Interviewer: The target is RNA 2',3'-cyclic phosphodiesterase from Oceanospirillaceae: MSIRSFFAIPLKLGSVRRLADHADSLGALGLQADRQGLLRWSDSDSFHLTLCFLGDISLEQVAALEQRAREALQGQGSFQVQLQGSDYLQVNPELTVLAVLAQADEQLLALQQCMAQVVEQVGLFVDEPDFRPHITLARLKGSDSLDPPPSWPQFEMPLLADSVVLFQSLPGEHGSIYTPLFEVPLTAPLHHDTSVELSEQL

The starting design is a 72-residue minibinder: DDDDDDDDWKRRLRRALQRIIMILVKSINEFRRENRHHPSEALEEAIAALKILKFLLIVIQNEIMYDDDDDR

Predicted structure:
């Protein structure tokens, strides 16, 4: 049995709602690709920020990934990821997405590199020379005819990175269905803000 | 595979399994946190049992996929 999988930062319900509202605003623009039926809008329950694609892996590799991810992320603090702006993004030669963009700050880049190393430790190859963090709102079907608006509606939101999930991707009627295989919580800083429960890991 | 619209019950079952697996993932993490604060053999055995159940449900979810003549 092989499991198509990827590591991602999951979203909290409030963030999902904000992104869904923004996706509605983008849908109201009357984008040419949308009018032509070329955009497939993601279910808001599927929103996430991908760190690494792993492709097809075995159950034995899932177990090894969990052990190594929990070891590698032990003591890793939570942090904010800044979401700012929207655009079309060509993720590979055959796929363009409409996405909210994330700033590739040092903490986010370090987390992505950490997860790439965990993936390599189980014998998988990560070919990701240009990490461009984003949250996909819609996928463009095979068209190179884009008509972006003169300006995108503004969107800014901090995203709390407080866990990493290994997701399984399964095909579904309205796009992929993502099932969590495991979740590794990150540690809140030992600071007396509001999240006492988050500050007591390891 | 010729009658993809006839697989609506499989789609609903996959989504139900997704929700259950998500609950198990969260529960395992809560039990791991409790076990760090107040270590116990009962918690360790509960975590192990929940992990086995989780992997069993993942296998079942994938088998529903393969029953559509998918050659994986």
């Amino acid at each position: 049995m092989s499991i198509r999988s990827f590591f991602a930062i999951p979203l909290k319900l409030g963030s999902v709602r904000r992104l869904a509202d923004h996706a509605d605003s983008l849908g109201a623009l009357g984008l040419q690709a949308d009018r032509q039926g070329l955009l497939r809008w993601s279910d808001s329950d599927s929103f996430h920020l991908t760190l690494c694609f792993l492709g097809d892996i075995s159950l034995e590799q899932v177990a090894a990934l969990e052990q190594r991810a929990r070891e590698a992320l032990q003591g890793q603090g939570s942090f904010q990821v800044q979401l700012q702006g929207s655009d079309y993004l060509q993720v590979n030669p055959e796929l363009t997405v409409l996405a909210v963009l994330a700033q590739a700050d040092e903490q986010l880049l370090a987390l992505q590199q950490c997860m790439a190393q965990v993936v390599e430790q189980v014998g998988l190859f990560v070919d990701e020379p240009d990490f461009r963090p984003h949250i996909t709102l819609a996928r463009l079907k095979g068209s190179d005819s884009l008509d972006p608006p003169p300006s995108w509606p503004q969107f800014e939101m901090p995203l709390l990175a407080d866990s990493v999930v290994l997701f399984q991707s399964l095909p579904g009627e309205h796009g992929s269905i993502y099932t969590p295989l495991f979740e590794v919580p990150l540690t809140a800083p030992l600071h007396h803000d509001t999240s006492v429960e988050l500050s007591e890991q390891l | 595979d010729d009658d993809d619209d006839d697989d609506d019950w499989k789609r609903r079952l996959r989504r139900a399994l997704q929700r259950i697996i998500m609950i198990l993932v969260k529960s395992i993490n809560e039990f791991r946190r409790e076990n760090r604060h107040h270590p116990s053999e009962a918690l360790e055995e509960a975590i192990a049992a929940l992990k086995i159940l989780k992997f069993l449900l993942i296998v079942i979810q994938n088998e529903i996929m393969y029953d559509d003549d998918d050659d994986r």

How does it sit?

Designer: Two binder helices meet the target. The first follows a target strand from Ile177 to Pro185. The second reaches that strand too, along with the target's Met1, Val62 and the stretch from Gln168 to Pro171. No binder here has been made or tested, so all structures and binding effects are predictions. Each round mutates the parent, the best design so far.

Interviewer: Take Met22Arg with Ile58Tyr. Met22 rests on the target's Pro180, and Ile58 on its Leu181. Does the pair help or harm binding?

Designer: It harms predicted binding badly, leaving no reliable pose. A charge and a bulky ring probably suit these nonpolar contacts poorly, though either could be responsible.

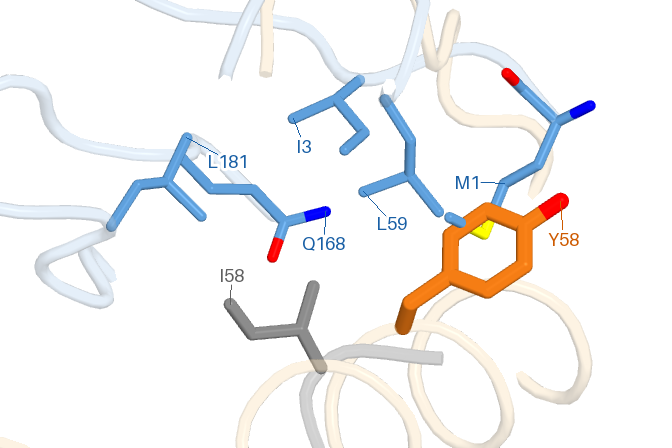
Ile58Tyr overlaid on the parent's pose near target Leu181, with the old side chain gray, the new one orange and target residues blue. In every panel, a dashed line is a polar contact in that particular model; the text follows the consensus of the predictions, so the two can differ.

Interviewer: In Ala16Phe with Val59Ile, Ala16 has no stable contact and Val59 grazes the target's Met1 and Leu59. Is the effect on affinity positive, negative or null?

Designer: Positive, as modelled, and this becomes the parent. Ile59 now packs against both residues, while Phe16 makes no lasting contact. Isoleucine's extra carbon plausibly fills a hydrophobic gap, but Phe16 could contribute indirectly.

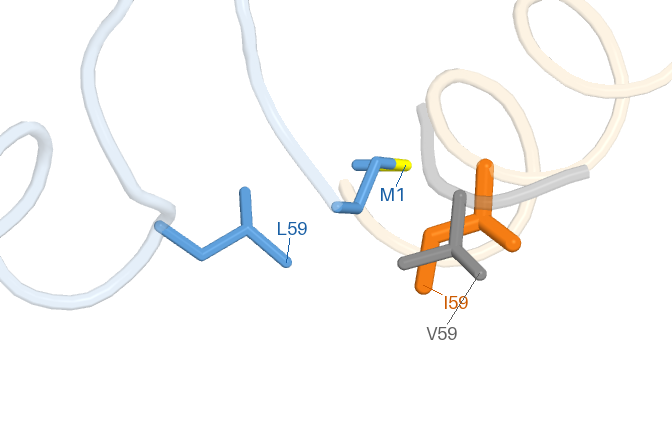
Val59Ile beside the target's Met1 and Leu59.

Interviewer: Characterise Arg11Lys, Val25Lys and Asp69Glu together. On the target, Arg11 brushes Glu173, Val25 sits against Pro180, Phe182 and Glu183, and Asp69 touches Pro171.

Designer: Very unfavourable: the prediction no longer settles on a pose. I suspect Lys25, which puts a long, charged chain where a small hydrophobic one fits.

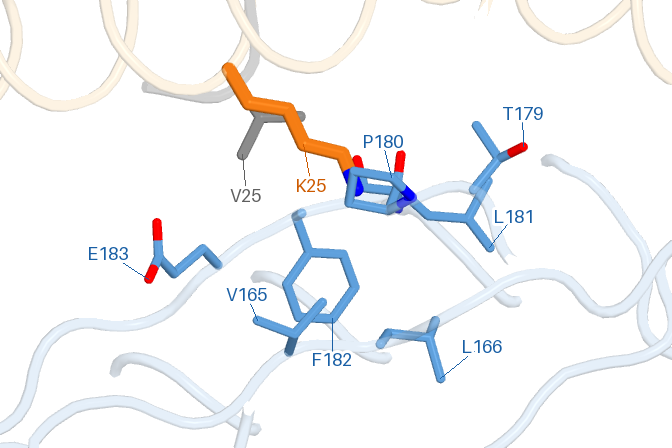
Val25Lys overlaid on the parent's pose near target Pro180, Phe182 and Glu183.

Interviewer: Should I expect Arg11Lys with Arg36Ala to change binding? Arg11 skims the target's Glu173, and Arg36 has no consistent contact in this parent.

Designer: Expect it to stay about the same, so the parent stands. Lys11 keeps the charge and lightly touches target Glu173 and His174, while Ala36 makes no steady contact. That points to the other two mutations in the previous round.

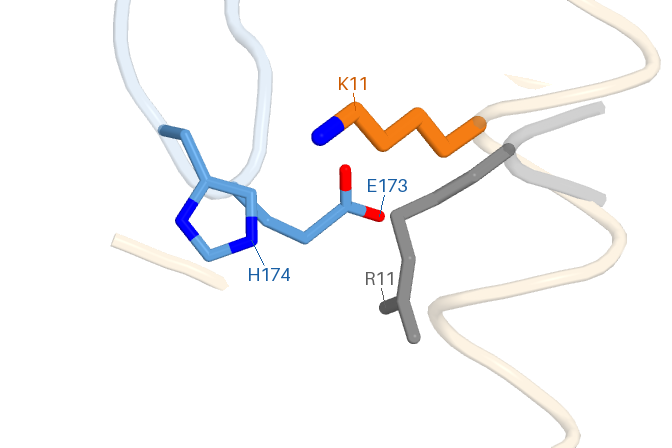
Arg11Lys near the target's Glu173 and His174.

Interviewer: How would Asn29Tyr with Tyr66His change the interaction? Asn29 hydrogen-bonds to the target's Arg70 and Glu183 backbone and lies against its Pro185. Tyr66 just reaches its Leu170.

Designer: They would greatly weaken it, with no trustworthy pose predicted. Asparagine's short amide links a target helix and strand, and a tyrosine ring probably cannot match that geometry.

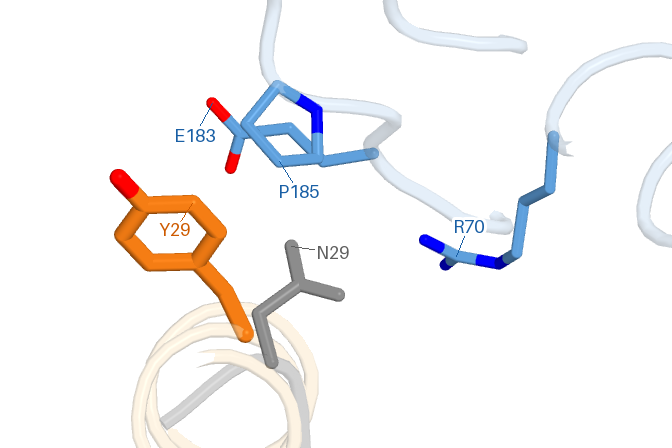
Asn29Tyr among the target's Arg70, Glu183 and Pro185.

Interviewer: What do Arg36Trp, Met65Ile and Asp69Asn do to the strength of the complex? Arg36 has no regular partner, Met65 leans on target Leu170, and Asp69 on target Pro171.

Designer: They weaken it sharply in the model, which finds no dependable pose. Branched isoleucine may miss the contact that methionine reaches, but the three effects can't be separated.

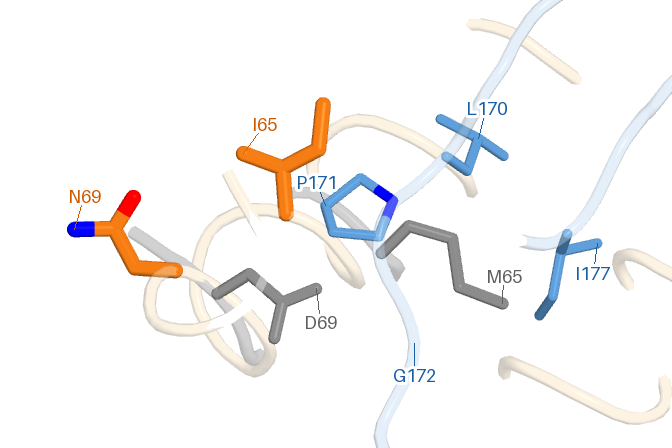
Asp69Asn and Met65Ile overlaid on the parent's pose near target Leu170 and Pro171.

Interviewer: Do Arg14Met and Lys54Arg help or harm? Arg14 lies on the target's Ile177, and Lys54 hydrogen-bonds to its Leu181 backbone.

Designer: They help predicted binding, and both are carried forward. Met14 still covers Ile177. Arg54 keeps the backbone bond and adds a salt bridge to target Glu66, probably because its broad guanidinium group can serve both partners. Binder Arg11 also gains a hydrogen bond to target His174, so the gain may be shared.

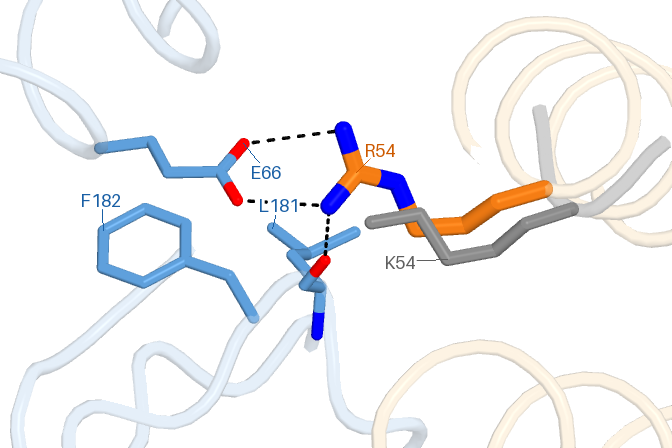
Lys54Arg with the target's Glu66, Leu181 and Phe182.

Interviewer: Consider Asp4Glu with Val25Ile. Asp4 has no stable contact, and Val25 nestles against target Pro180, Phe182 and Glu183. Positive, negative or null?

Designer: Strongly negative by prediction, with no convincing pose. Since Asp4 is not a contact residue, the likelier cause is that position 25 lacks room for another carbon.

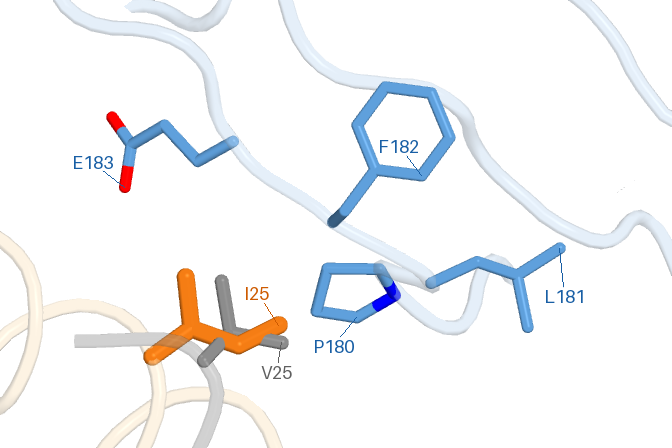
Val25Ile against the target strand from Pro180 to Glu183.

Interviewer: Characterise Val25Ile paired instead with Met65Tyr. Val25 has those same contacts, and Met65 lies across target Leu170 and Pro171.

Designer: Very unfavourable: again no credible complex is predicted. Ile25 is common to both rounds, which reinforces the case for a tight site and leaves Tyr65 hard to judge.

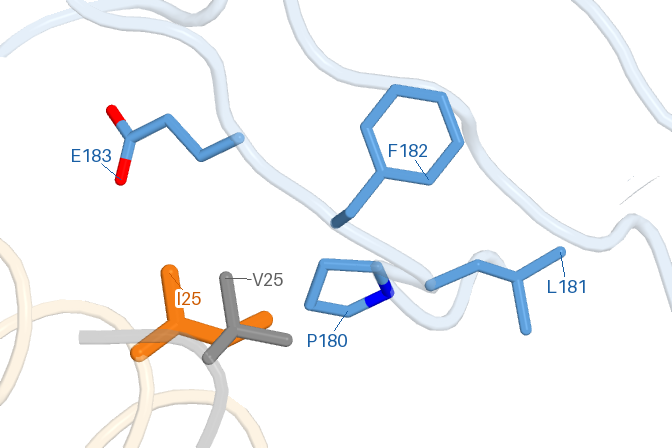
Val25Ile beside target Pro180, Leu181, Phe182 and Glu183.

Interviewer: Should I expect Gln61Leu with Asn62Trp to leave binding intact? Gln61 touches target Leu170 and Thr179, hydrogen-bonding to the latter. Asn62 touches target Met1 and hydrogen-bonds to its Gln168.

Designer: Expect a change for the worse. Leu61 retains only Leu170. Trp62 stays on Met1 but trades Gln168 for the backbone of target Ser2. Losing both original hydrogen bonds may outweigh that, even though binder Gln18 picks up one to Thr179.

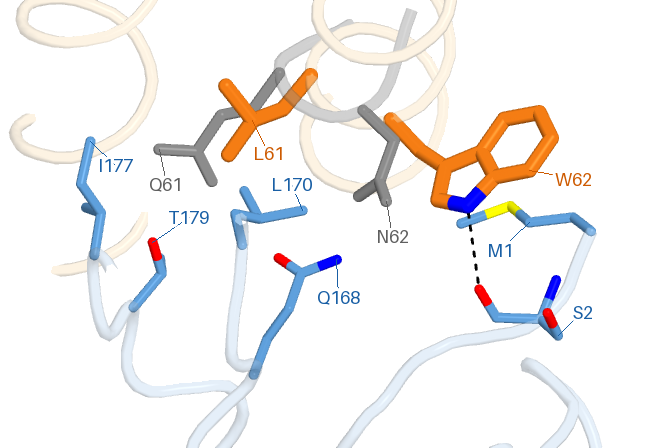
Asn62Trp and Gln61Leu near target Met1, Ser2, Gln168, Leu170 and Thr179.

Interviewer: How would Arg15His with Asn29Val change things? Arg15 forms a salt bridge with target Asp43, and Asn29 bonds to target Arg70 and the Glu183 backbone.

Designer: They would weaken predicted binding severely, leaving the pose uncertain. Valine's side chain cannot hydrogen-bond, and histidine is mostly uncharged. With both tyrosine and valine faring badly, position 29 seems to need its amide, though neither is tried alone.

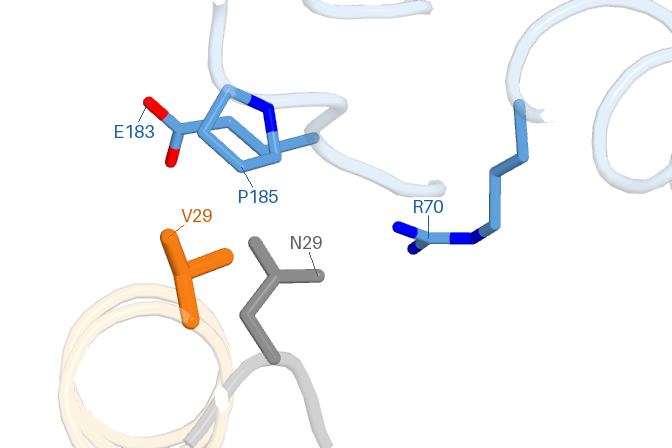
Asn29Val beside the target's Arg70, Glu183 and Pro185.

Interviewer: What do Arg32Tyr and Gln61Tyr do to the complex? Arg32 presses against the target's like-charged Arg70, and Gln61 contacts its Leu170 and Thr179.

Designer: Nothing notable to its computed strength, so neither is kept. Tyr32 lies on Arg70 without the repulsion, while Tyr61 keeps the Leu170 contact and the Thr179 hydrogen bond. Binder Arg15 loses its bridge to target Asp43, so gains and losses may cancel.

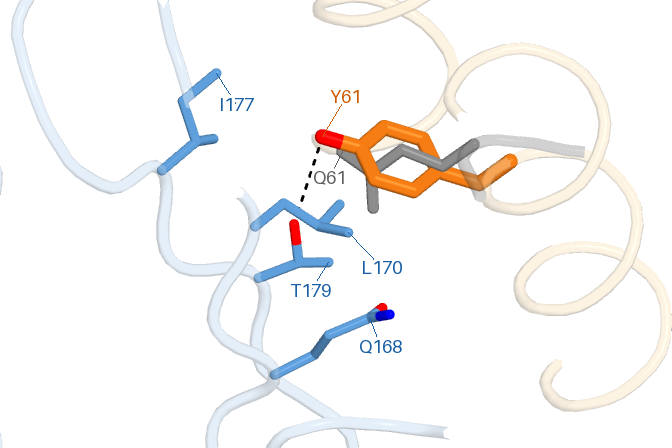
Gln61Tyr near the target's Leu170 and Thr179.

Interviewer: Do Asp7Lys, Met22Arg and Arg32Met help or harm? Asp7 is near the target's like-charged Glu173, Met22 covers its Pro180, and Arg32 adjoins its Arg70.

Designer: They harm predicted binding greatly, and no clear pose emerges despite removing two like-charge pairings. Arg22 now appears in two such collapses, suggesting that Pro180 prefers a nonpolar neighbour.

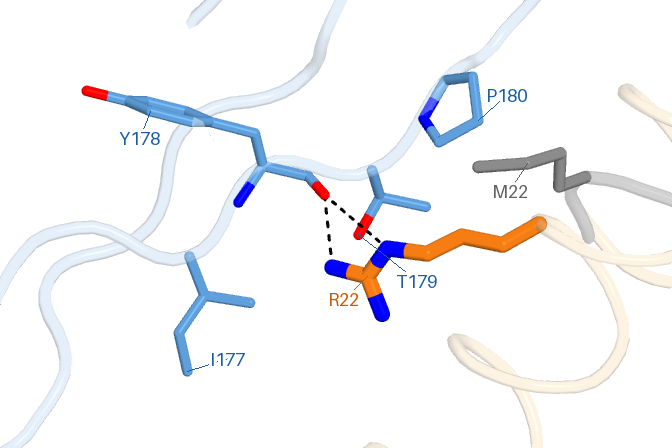
Met22Arg near the target strand from Ile177 to Pro180.

Interviewer: Take Gln18Leu with Arg32Met. Gln18 hydrogen-bonds to the target's Tyr178 backbone, and Arg32 remains against its Arg70. Positive, negative or null?

Designer: Heavily negative in the model, with no secure placement. Leucine could leave that backbone group without a partner. But Met32 also features in the previous round, so it remains a suspect.

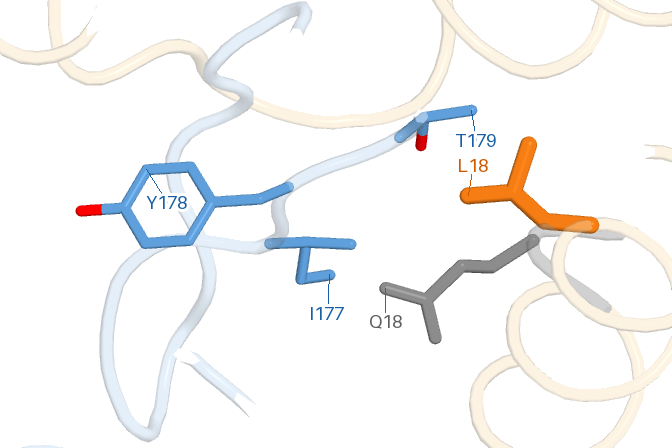
Gln18Leu overlaid on the parent's pose near target Ile177, Tyr178 and Thr179.

Interviewer: Characterise Arg54Leu with Ile59Val. Arg54 engages target Glu66 and the Leu181 backbone, and Ile59 packs against target Met1 and Leu59.

Designer: Very unfavourable: predicted binding suffers greatly. Leu54 only grazes Leu181, and Val59 keeps Met1 but loses Leu59. Binder Lys51 takes up a salt bridge with Glu66, apparently too little to replace the lost backbone bond and packing.

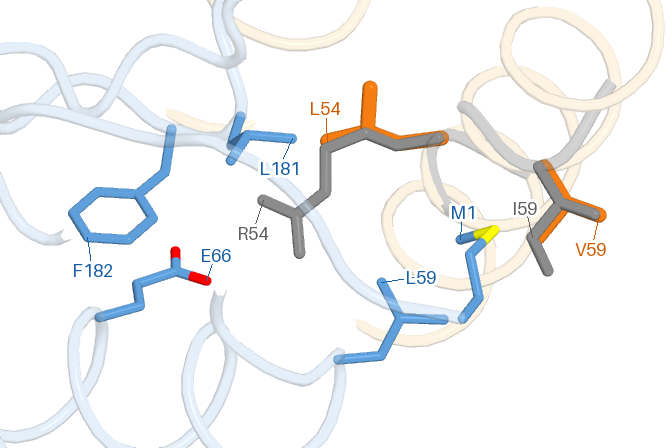
Ile59Val and Arg54Leu with target Met1, Leu59, Glu66 and Leu181.

Interviewer: Should I expect Lys26Leu with Lys51Arg to change binding? Lys26 forms a salt bridge with target Glu183, and Lys51 brushes target Glu66.

Designer: Expect it to get much worse, with no reliable pose. Arg51 preserves its charge whereas Leu26 cannot pair with glutamate, so the missing bridge is the more plausible cause.

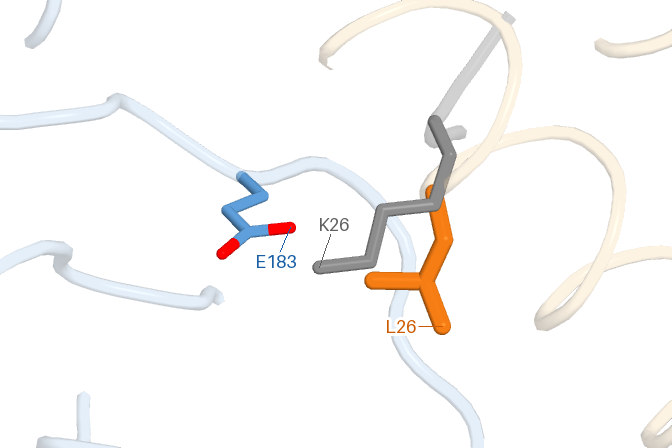
Lys26Leu beside the target's Glu183.

Interviewer: How would Asp7Arg, Lys51Leu and Phe55Ala change the interaction? On the target, Asp7 is near Glu173, Lys51 skims Glu66, and Phe55 rests on Leu59 and Val62.

Designer: They would weaken it greatly, as modelled. Arg7 and Leu51 make only glancing contact with those glutamates, and Ala55 has no steady contact. Removing the ring probably uncovers a hydrophobic patch, which a new bridge from binder Arg32 to target Glu66 doesn't offset.

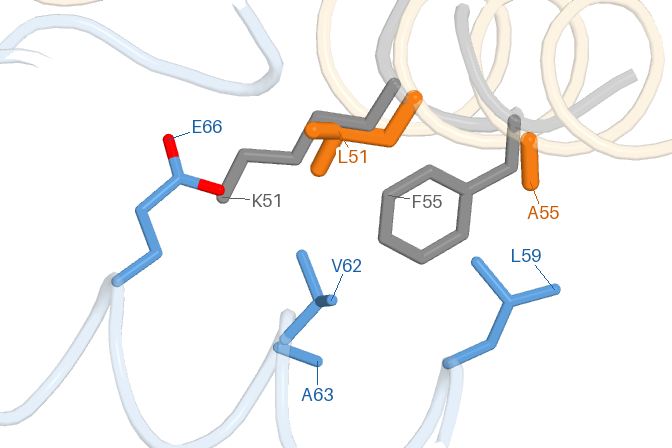
Phe55Ala and Lys51Leu near target Leu59, Val62, Ala63 and Glu66.

Interviewer: What do Ser27Ala, Gln61Phe and Met65Tyr do to the complex? Ser27 has no stable contact, Gln61 touches target Leu170 and bonds to its Thr179, and Met65 covers its Leu170 and Pro171.

Designer: They strengthen it in the prediction, and all are kept. Tyr65 preserves the packing and adds a hydrogen bond to the Pro171 backbone, a plausible source of the gain. Phe61 makes only light contacts, but binder Gln18 now bonds to Thr179. Ala27 has no lasting contact and may favour the helix. Tyr65's success here also points to Ile25 as the trouble in their earlier pairing.

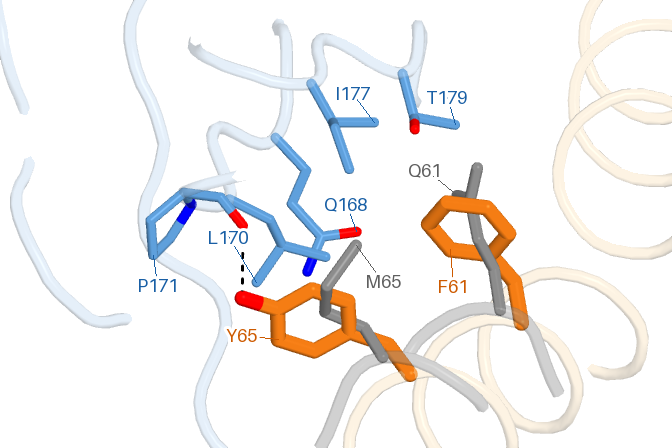
Gln61Phe and Met65Tyr near target Gln168, Leu170, Pro171, Ile177 and Thr179.

Interviewer: Which design comes out best?

Designer: That one, with a confidently modelled interface and far better predicted binding than the start. It carries Arg14Met, Ala16Phe, Ser27Ala, Lys54Arg, Val59Ile, Gln61Phe and Met65Tyr: DDDDDDDDWKRRLMRFLQRIIMILVKAINEFRRENRHHPSEALEEAIAALKILRFLLIIIFNEIYYDDDDDR

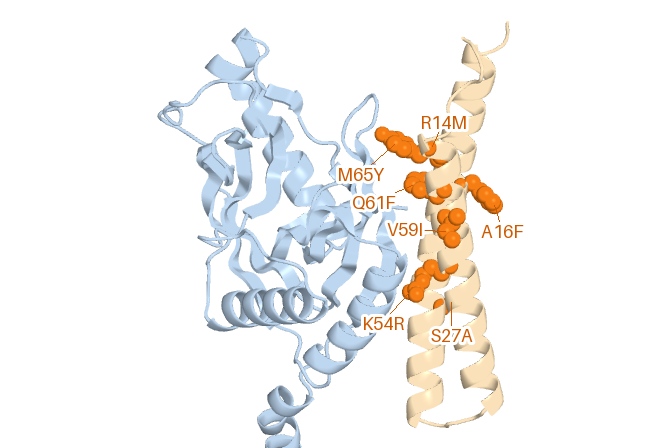
The final complex, with the target pale blue, the binder pale orange and the changed side chains as orange spheres.

Interviewer: So what does this target want from a binder?

Designer: The predictions favour close packing along its strand, anchored by hydrogen bonds to the backbone. On the binder's first helix, that means amides at 18 and 29, methionine at 22, a small valine at 25, and lysine at 26 facing target Glu183.

On the second helix, they favour arginine at 54, linking target Glu66 and Leu181, and hydrophobic Phe55, Ile58 and Ile59. Binder Asn62 bonds to target Gln168, position 61 accepts an aromatic ring, and Tyr65 both packs and hydrogen-bonds at target Pro171.

They argue against charge at 22, anything larger at 25, shrinking 55, and hydrophobic replacements at 18, 26, 29 or 54. Because the mutations come in groups, each preference is an inference, with repeated support for keeping Met22, Val25 and Asn29.